Interviewer: The target is an RNA polymerase alpha subunit C-terminal domain-containing protein from Candidatus Moranbacteria.

Target sequence: MNVEIKLSGITVNTLARMQIIFGNRLKIVNFSENTQLFDVIFISEFPDDNEPSLDEMFGLVIRVVNEVNIKTLNCSVDNIGLLSHTVNCLKRADINTVKDLIGQTERDLVRIMGVSSSTIEDIRKVLAKVGFTLKG

Starting minibinder: MPKSPREQTLEILESMLESTDDPKQREDIEKAIEIVESLEENGSVSKMTPREILAMLLRVIILFIVGLLSD

Predicted complex (target, then binder):
């Protein structure tokens, strides 16, 4: 059985990010040439046809959130909306994924060549948009 | 000390609430929290089935995430 969540009015840029984070749980169902917007369905499939208990229901919510978080952690830093300068600085320091990035403190990052206070703000702002913060 | 699934769900919702300034999202998340809090062990006051609650919770969470991903 499935829980399906319909989402309308999705731009191409938002859709690209959604496809990375939601993966196979996302289906495109319509595109409007006039507005250039997509309609999509988020799908959560359950292995059991029976009505879940409350604990099973909460467990399913947590499983979906955990899977989304894992997919986000594995994203390349160039796919989350950081400025090109910020991405270049991070990649030169071998910080390639969101997981690598959140393993860093602000102190670690300021030691990277080219990183300034504006670079740190870019990182904090973008990480917050995907549900993460820097270490420490 | 592992937290119960209900407690973990509340922590997710509370973290989301602290992360958004959008009044509509805040209202939806607050309502979800109230529903989950009312579902203490055997004492449900909600008329919603577990499947309906699941759909509501996923909708609130997914819309929050989509909002984060939006330009």
């Amino acid at each position: 059985m499935n829980v399906e969540i319909k989402l309308s009015g999705i731009t191409v840029n938002t859709l690209a990010r959604m496809q990375i984070i939601f993966g196979n749980r996302l289906k495109i169902v319509n595109f409007s040439e006039n507005t250039q917007l997509f309609d999509v369905i988020f799908i959560s499939e359950f292995p059991d046809d029976n009505e879940p208990s409350l604990d099973e229901m909460f467990g399913l919510v947590i499983r979906v959130v955990n899977e989304v978080n894992i997919k986000t952690l594995n994203c390349s830093v160039d796919n989350i909306g950081l400025l090109s300068h910020t991405v270049n600085c991070l990649k030169r320091a071998d910080i390639n994924t969101v997981k690598d990035l959140i393993g860093q403190t602000e102190r670690d990052l300021v030691r990277i060549m080219g990183v300034s206070s504006s670079t740190i703000e870019d990182i904090r702002k973008v990480l917050a948009k995907v549900g993460f913060t820097l270490k420490g | 000390m592992p937290k119960s699934p209900r407690e973990q769900t509340l922590e997710i919702l509370e973290s989301m609430l602290e992360s958004t300034d959008d009044p509509k999202q805040r209202e939806d998340i607050e309502k979800a929290i109230e529903i989950v809090e009312s579902l203490e062990e055997n004492g449900s006051v909600s008329k919603m089935t577990p499947r309906e609650i699941l759909a509501m919770l996923l909708r609130v969470i997914i819309l929050f995430i989509v909002g984060l991903l939006s330009d």

Designer: Every structure and binding effect here is a computational prediction, not a measurement.

Interviewer: What do the binder substitutions T49N, R51F, L69E and S70L do?

Designer: They are predicted to impair binding, so the start remains the current lead. At the beginning of helix 3, Phe51 gains nonpolar contacts but gives up arginine's salt bridge to target Glu51. At the far end, Glu69 loses leucine's hold on target Arg17, Met18 and Ile21.

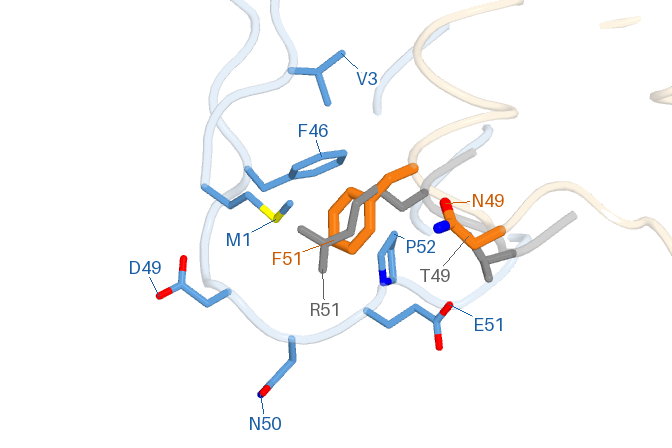
R51F and T49N near target Met1, Phe46 and Glu51, with old side chains gray, new ones orange and target residues blue. Only one of the repeated predictions is pictured each time, with dashes for its possible hydrogen bonds; only those that persist from model to model count as bonds in the text.

Interviewer: How about Q8N, L58V, L68I and S70D?

Designer: Expect a much weaker binder. In helix 3, the shorter Val58 loses target Val3 and Val61, and Ile68 loses target Val130. Asp70 adds hydrogen bonds to target Thr14, apparently too little compensation.

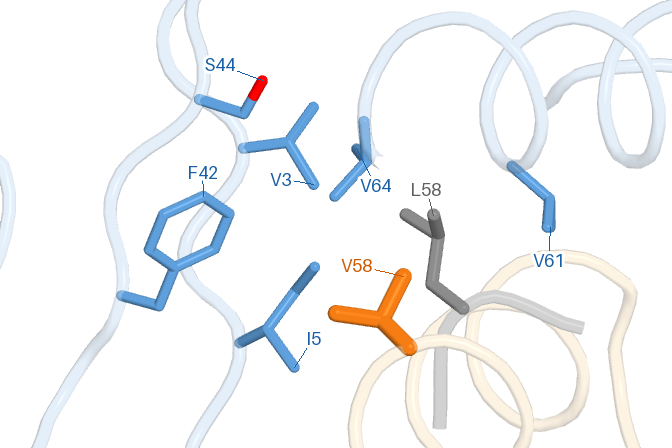
L58V among target Val3, Ile5, Val61 and Val64.

Interviewer: The next step tries I12L, R51Y and L69Q.

Designer: It is expected to reduce affinity sharply. Leu12, in helix 1, still meets target Val65. The likelier costs are Tyr51, which cannot form a salt bridge, and polar Gln69, which leaves the greasy patch at target Met18 and Ile21.

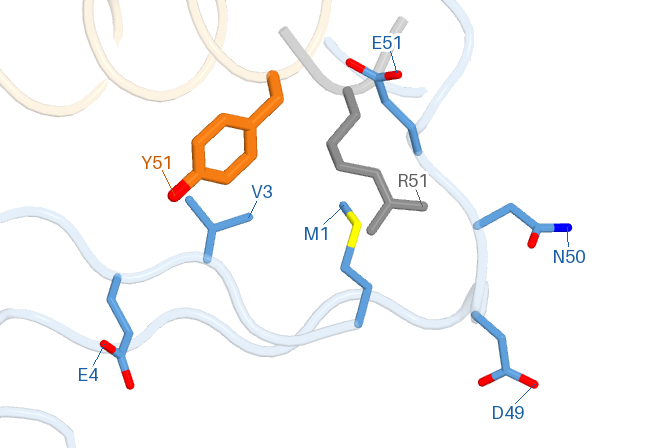
R51Y beside target Met1 and Glu51.

Interviewer: And P50T, L54I, L57Q and I62V, all in helix 3?

Designer: These are predicted to impair binding. Gln57 only grazes target Phe58, where leucine lay against Met57, Phe58 and Val61. The smaller Val62 loses target Phe22. This oily surface probably needs full-sized hydrophobic partners.

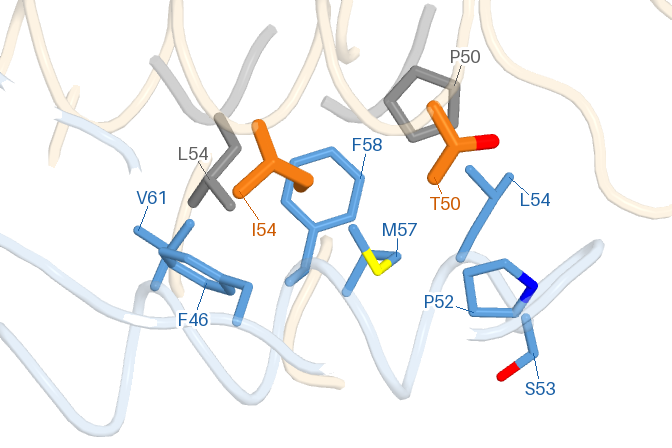
L54I and P50T near target Phe46, Pro52 and Met57.

Interviewer: What happens with R6Y, R51I, R59D and I61L?

Designer: The variant is expected to be a far weaker binder. It cannot be placed reliably, so its contacts explain nothing. The replaced arginines had met target Phe58, Glu51 and Ile5, and losing them also makes the binder more negative.

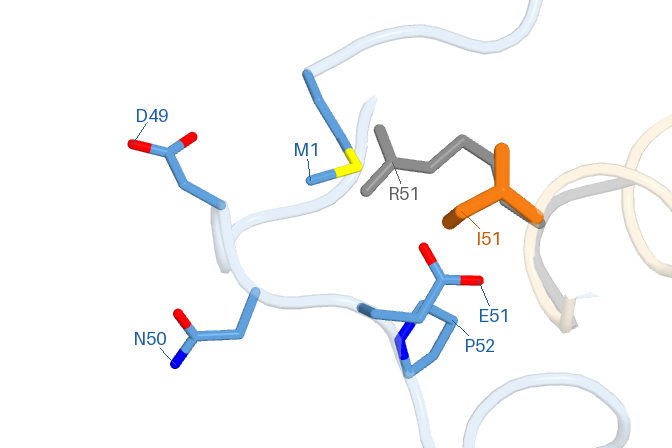
R51I laid onto the earlier design's pose, near target Met1 and Glu51.

Interviewer: What about L39R, I53L, I65A and L69A?

Designer: Reduced affinity is expected. In helix 3, Ala65 only brushes target Phe22 and Ala69 loses its partners, suggesting that a methyl group is too short here. In the loop, Arg39 keeps target Leu54 but loses Phe58.

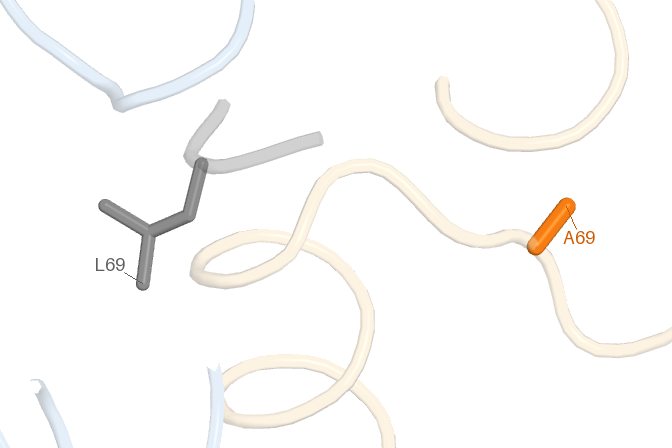
L69A, with the old binder laid onto the new pose and no target residue close enough to draw.

Interviewer: Suppose we take P5F, T9Y and P50N.

Designer: Predicted binding is essentially unchanged, and they are not kept. The helix 1 aromatics spread from target Phe58 to Ile62, but binder Gln8 and Ile12 lose their contacts, and Asn50 leaves target Glu51 and Pro52. Gains and losses may cancel.

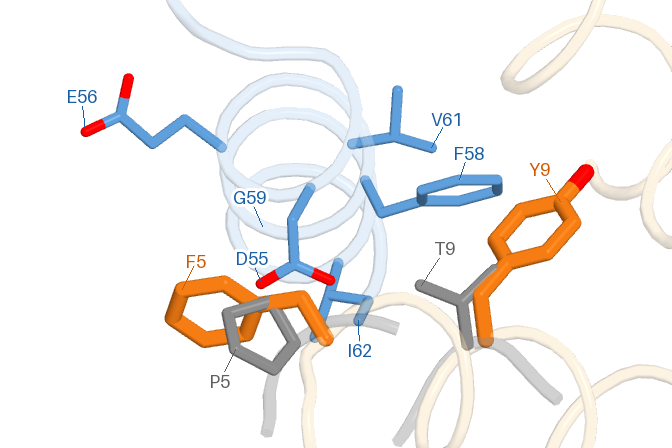
P5F and T9Y near target Asp55, Phe58 and Ile62.

Interviewer: How do I12S, R59M, I65L and L69P fare?

Designer: They are predicted to impair binding severely. Small, polar Ser12 loses target Val65, and Leu65 trades target Phe22 for Val68. Pro69 makes no lasting contact and, lacking a backbone NH, may distort the end of helix 3.

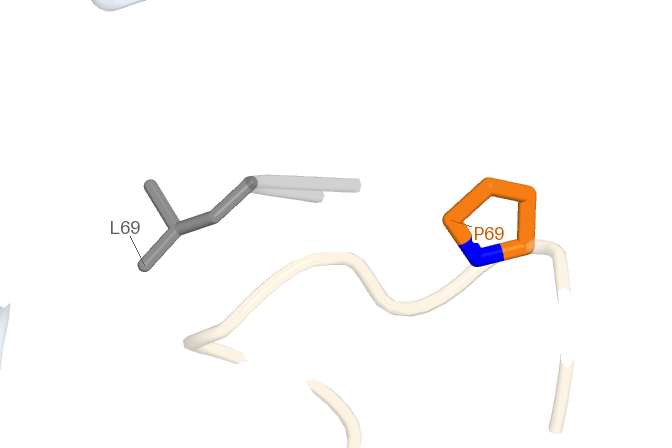
L69P, with the old binder laid onto the new pose and no target residue near enough to show.

Interviewer: And R51N, L69K and S70T?

Designer: A large drop in affinity is expected. Asn51 keeps target Met1 but loses Glu51. Lys69 disengages, perhaps because a positive charge suits neither target Arg17 nor its hydrophobic neighbors. Binder Asp71 also loses its salt bridge to that arginine.

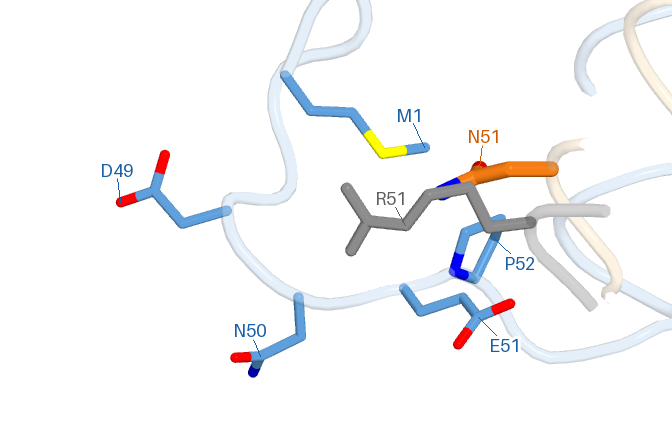
R51N beside target Met1 and Glu51.

Interviewer: What comes of P5K, R6N and L68D?

Designer: This should be a much weaker binder, by prediction. Lys5 gains a salt bridge to target Asp55, and Asn6 still touches Phe58. However, short, charged Asp68 abandons target Lys129 and Val130, making it a plausible culprit.

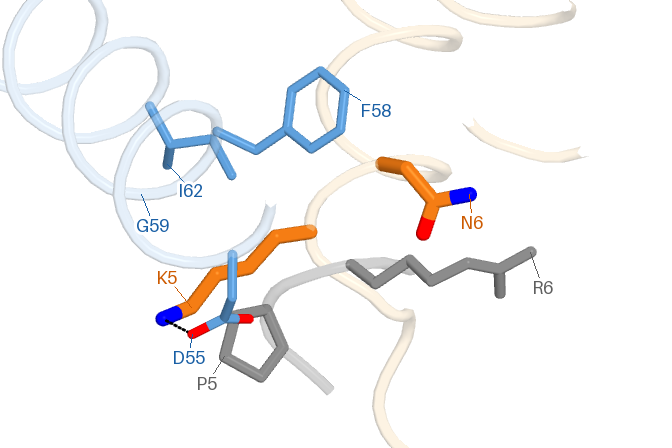
P5K and R6N near target Asp55 and Phe58.

Interviewer: Now I12T, L58K and D71N?

Designer: Binding is predicted to be greatly impaired, and no dependable arrangement emerges. Binder Leu58 sat among target Val3, Val61 and Val64, so lysine would probably bury a charge. Asn71 also removes the charge that paired with target Arg17.

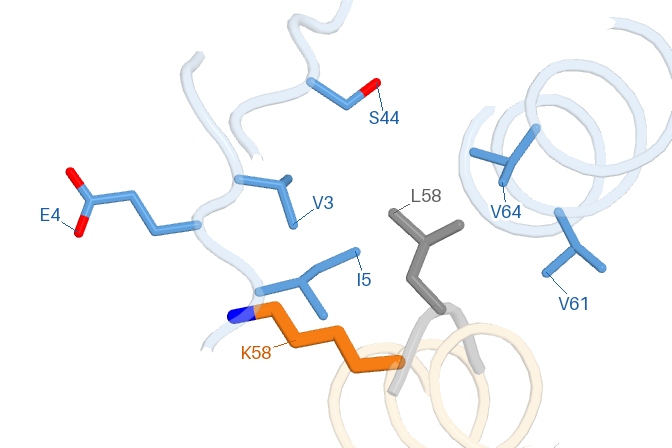
L58K among target Val3, Val61 and Val64.

Interviewer: What do T9N, T49H and L69Q bring?

Designer: They are expected to reduce affinity substantially. Asn9 hydrogen-bonds to the backbone of target Phe58, but the binder shifts. Gln69 merely skims target Arg17 and Ile21, and binder Ile65 leaves Phe22. Every Leu69 replacement so far accompanies a predicted loss, though none is made alone.

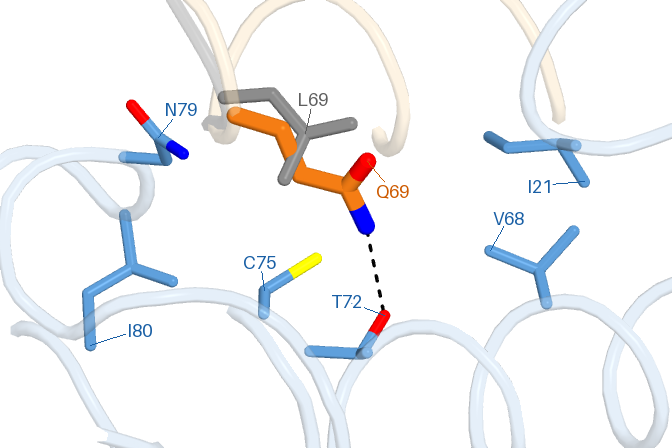
L69Q, with the old binder laid onto the new pose, near target Ile21, Thr72 and Asn79.

Interviewer: How about K31R, P50R and L68R?

Designer: This step is predicted to improve binding and becomes the current lead. Arg50 keeps proline's partners and hydrogen-bonds to the backbone of target Pro52. Arg68 lies against target Lys129 and Gly131, while binder Asp71 gains a salt bridge to Lys129. Arginine's long stem and polar tip may suit these edges, but no substitution can be credited alone. Arg31, in helix 2, stays off the target.

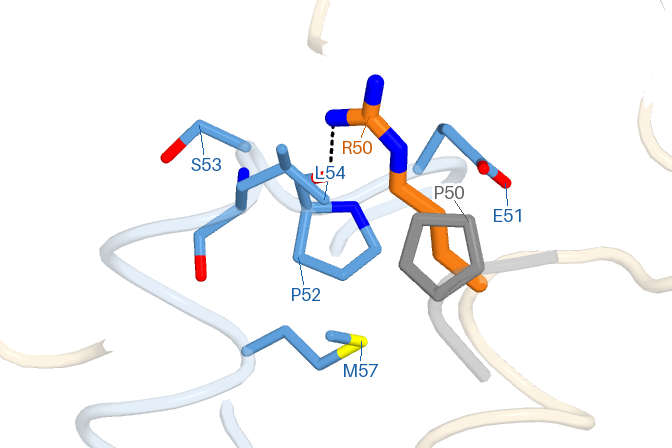
P50R near target Glu51, Pro52 and Leu54.

Interviewer: From there, what do Q8W, L39I and R50W do?

Designer: The result is expected to be a far weaker binder. Trp50 reaches target Met1, Val3 and Phe46 but loses the hydrogen bonds, and Ile39 loses target Phe58. The binder moves, possibly to accommodate the added bulk, and its Ile65 slips off Phe22.

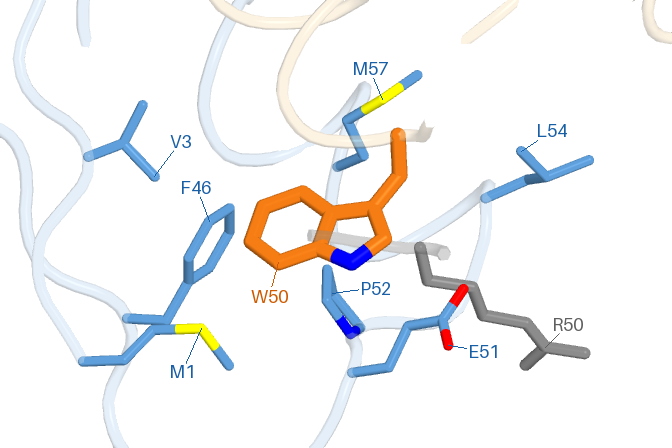
R50W near target Met1, Phe46 and Pro52.

Interviewer: And P5K, M16Y and A55E?

Designer: Little change in affinity is expected, so the current lead stays. Lys5 again pairs with target Asp55, Tyr16 in helix 1 grazes Val65, and Glu55 in helix 3 rests against Val3. Added contacts need not bring a predicted gain.

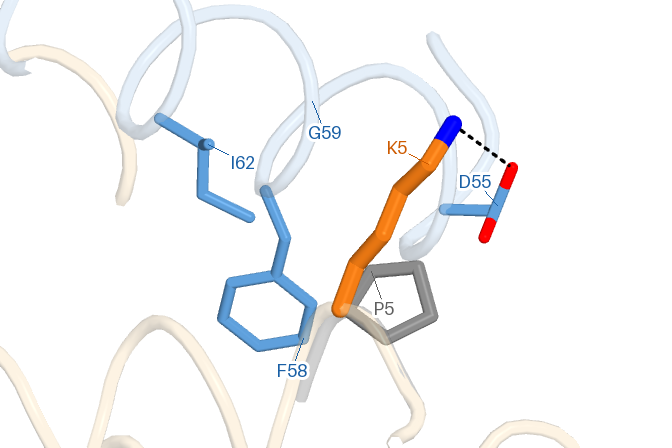
P5K near target Asp55, Phe58 and Ile62.

Interviewer: What about R50P, A55V, R59K and D71Q?

Designer: Predicted binding holds level, and none is carried forward. Pro50 retains only target Pro52, and Gln71 gives up the tail's salt bridges. Val55 gains a firmer contact with target Val3, while Lys59 keeps Ile5. The lost polar bonds seem dispensable in this combination.

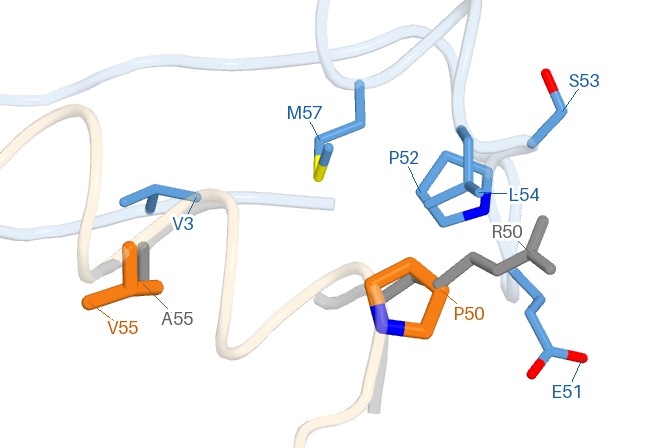
R50P and A55V near target Val3, Glu51 and Pro52.

Interviewer: How do E41M, R51N and L57M turn out?

Designer: They are predicted to impair binding badly. Met41, in the loop, stays clear of the target, and Met57 keeps leucine's contacts with target Phe58 and Val61. Asn51 loses target Met1, which again hints that arginine matters there, though the contacts hardly explain so large a drop.

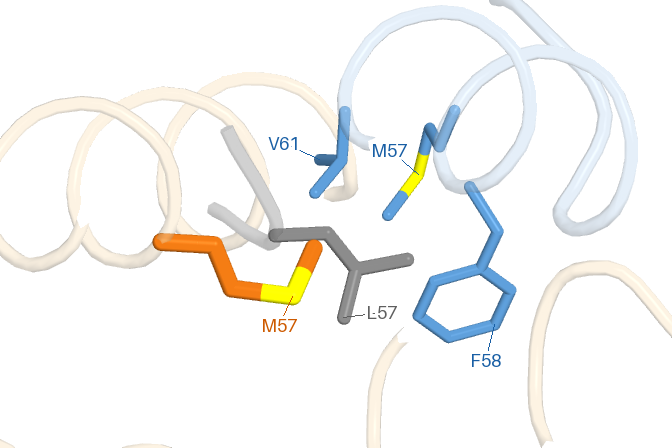
L57M against target Met57, Phe58 and Val61.

Interviewer: And V36S, E41P, A55E and D71Q?

Designer: These are expected to enhance affinity, giving a new current lead. Pro41 brings the loop against target Leu54, and Ser36 in helix 2 keeps Phe58. Glu55 meets target Val3, as does binder Arg51, and Gln71 trades salt bridges for a backbone hydrogen bond with target Lys129. A55E and D71Q each appeared in neutral steps, so the substitutions at 36 and 41, or the combination, may be responsible.

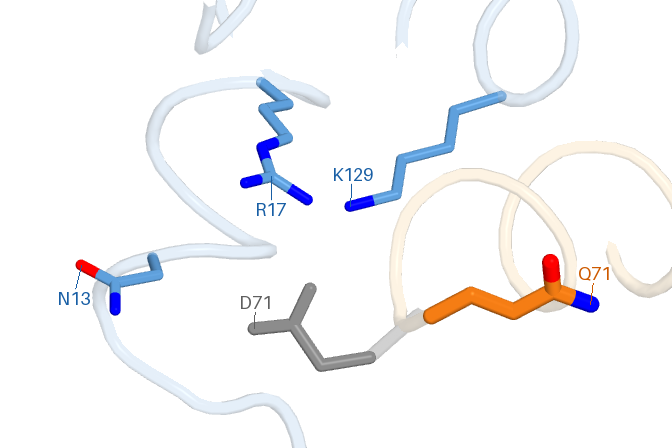
D71Q near target Arg17 and Lys129.

Interviewer: What do R50V, E55A and R68L do?

Designer: A weaker binder is expected, so they are dropped. Val50 lacks the salt bridge Arg50 now makes with target Glu51 and its bond to the Pro52 backbone. Ala55 scarcely reaches target Val3, and binder Arg51 loses Asn2, Val3 and Phe46. Leu68 still touches target Lys129, so the loss probably arises near the start of helix 3.

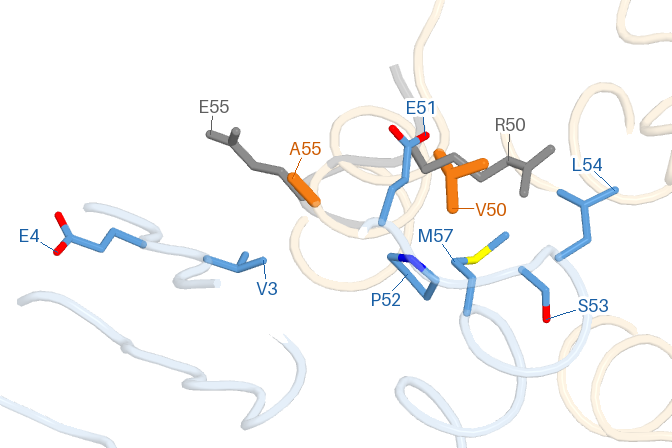
R50V and E55A near target Val3, Glu51 and Pro52.

Interviewer: Which design is best overall?

Designer: The one carrying K31R, V36S, E41P, P50R, A55E, L68R and D71Q, which is predicted to bind better than the start.

Its sequence is: MPKSPREQTLEILESMLESTDDPKQREDIERAIEISESLEPNGSVSKMTRREILEMLLRVIILFIVGRLSQ

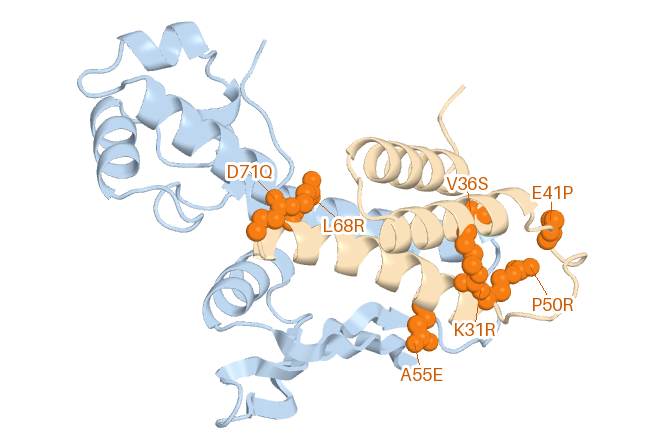
The final complex, with the target pale blue, the binder pale orange and side chains that differ from the start as orange spheres.

Interviewer: What does this target want from a binder?

Designer: The predictions favor a continuous hydrophobic face on helix 3. Binder Leu54, Leu57, Leu58 and Ile61 cover the target surface from Phe46 and Met57 to Val65, while Ile62, Ile65, Val66 and Leu69 cover Met18, Ile21 and Phe22. Helix 1 and the loop residues Leu39 and Pro41 add support around target Leu54, Phe58 and Ile62.

At the edges, they favor long polar side chains: Arg50 by target Glu51 and Pro52, Arg51 and Glu55 by Val3, and Arg68 and Gln71 by Lys129. Since substitutions always come in groups, individual roles remain inferences. The predictions argue against shrinking the hydrophobic residues or making them polar, replacing Arg51 or Leu69, and putting tryptophan at 50 or aspartate at 68.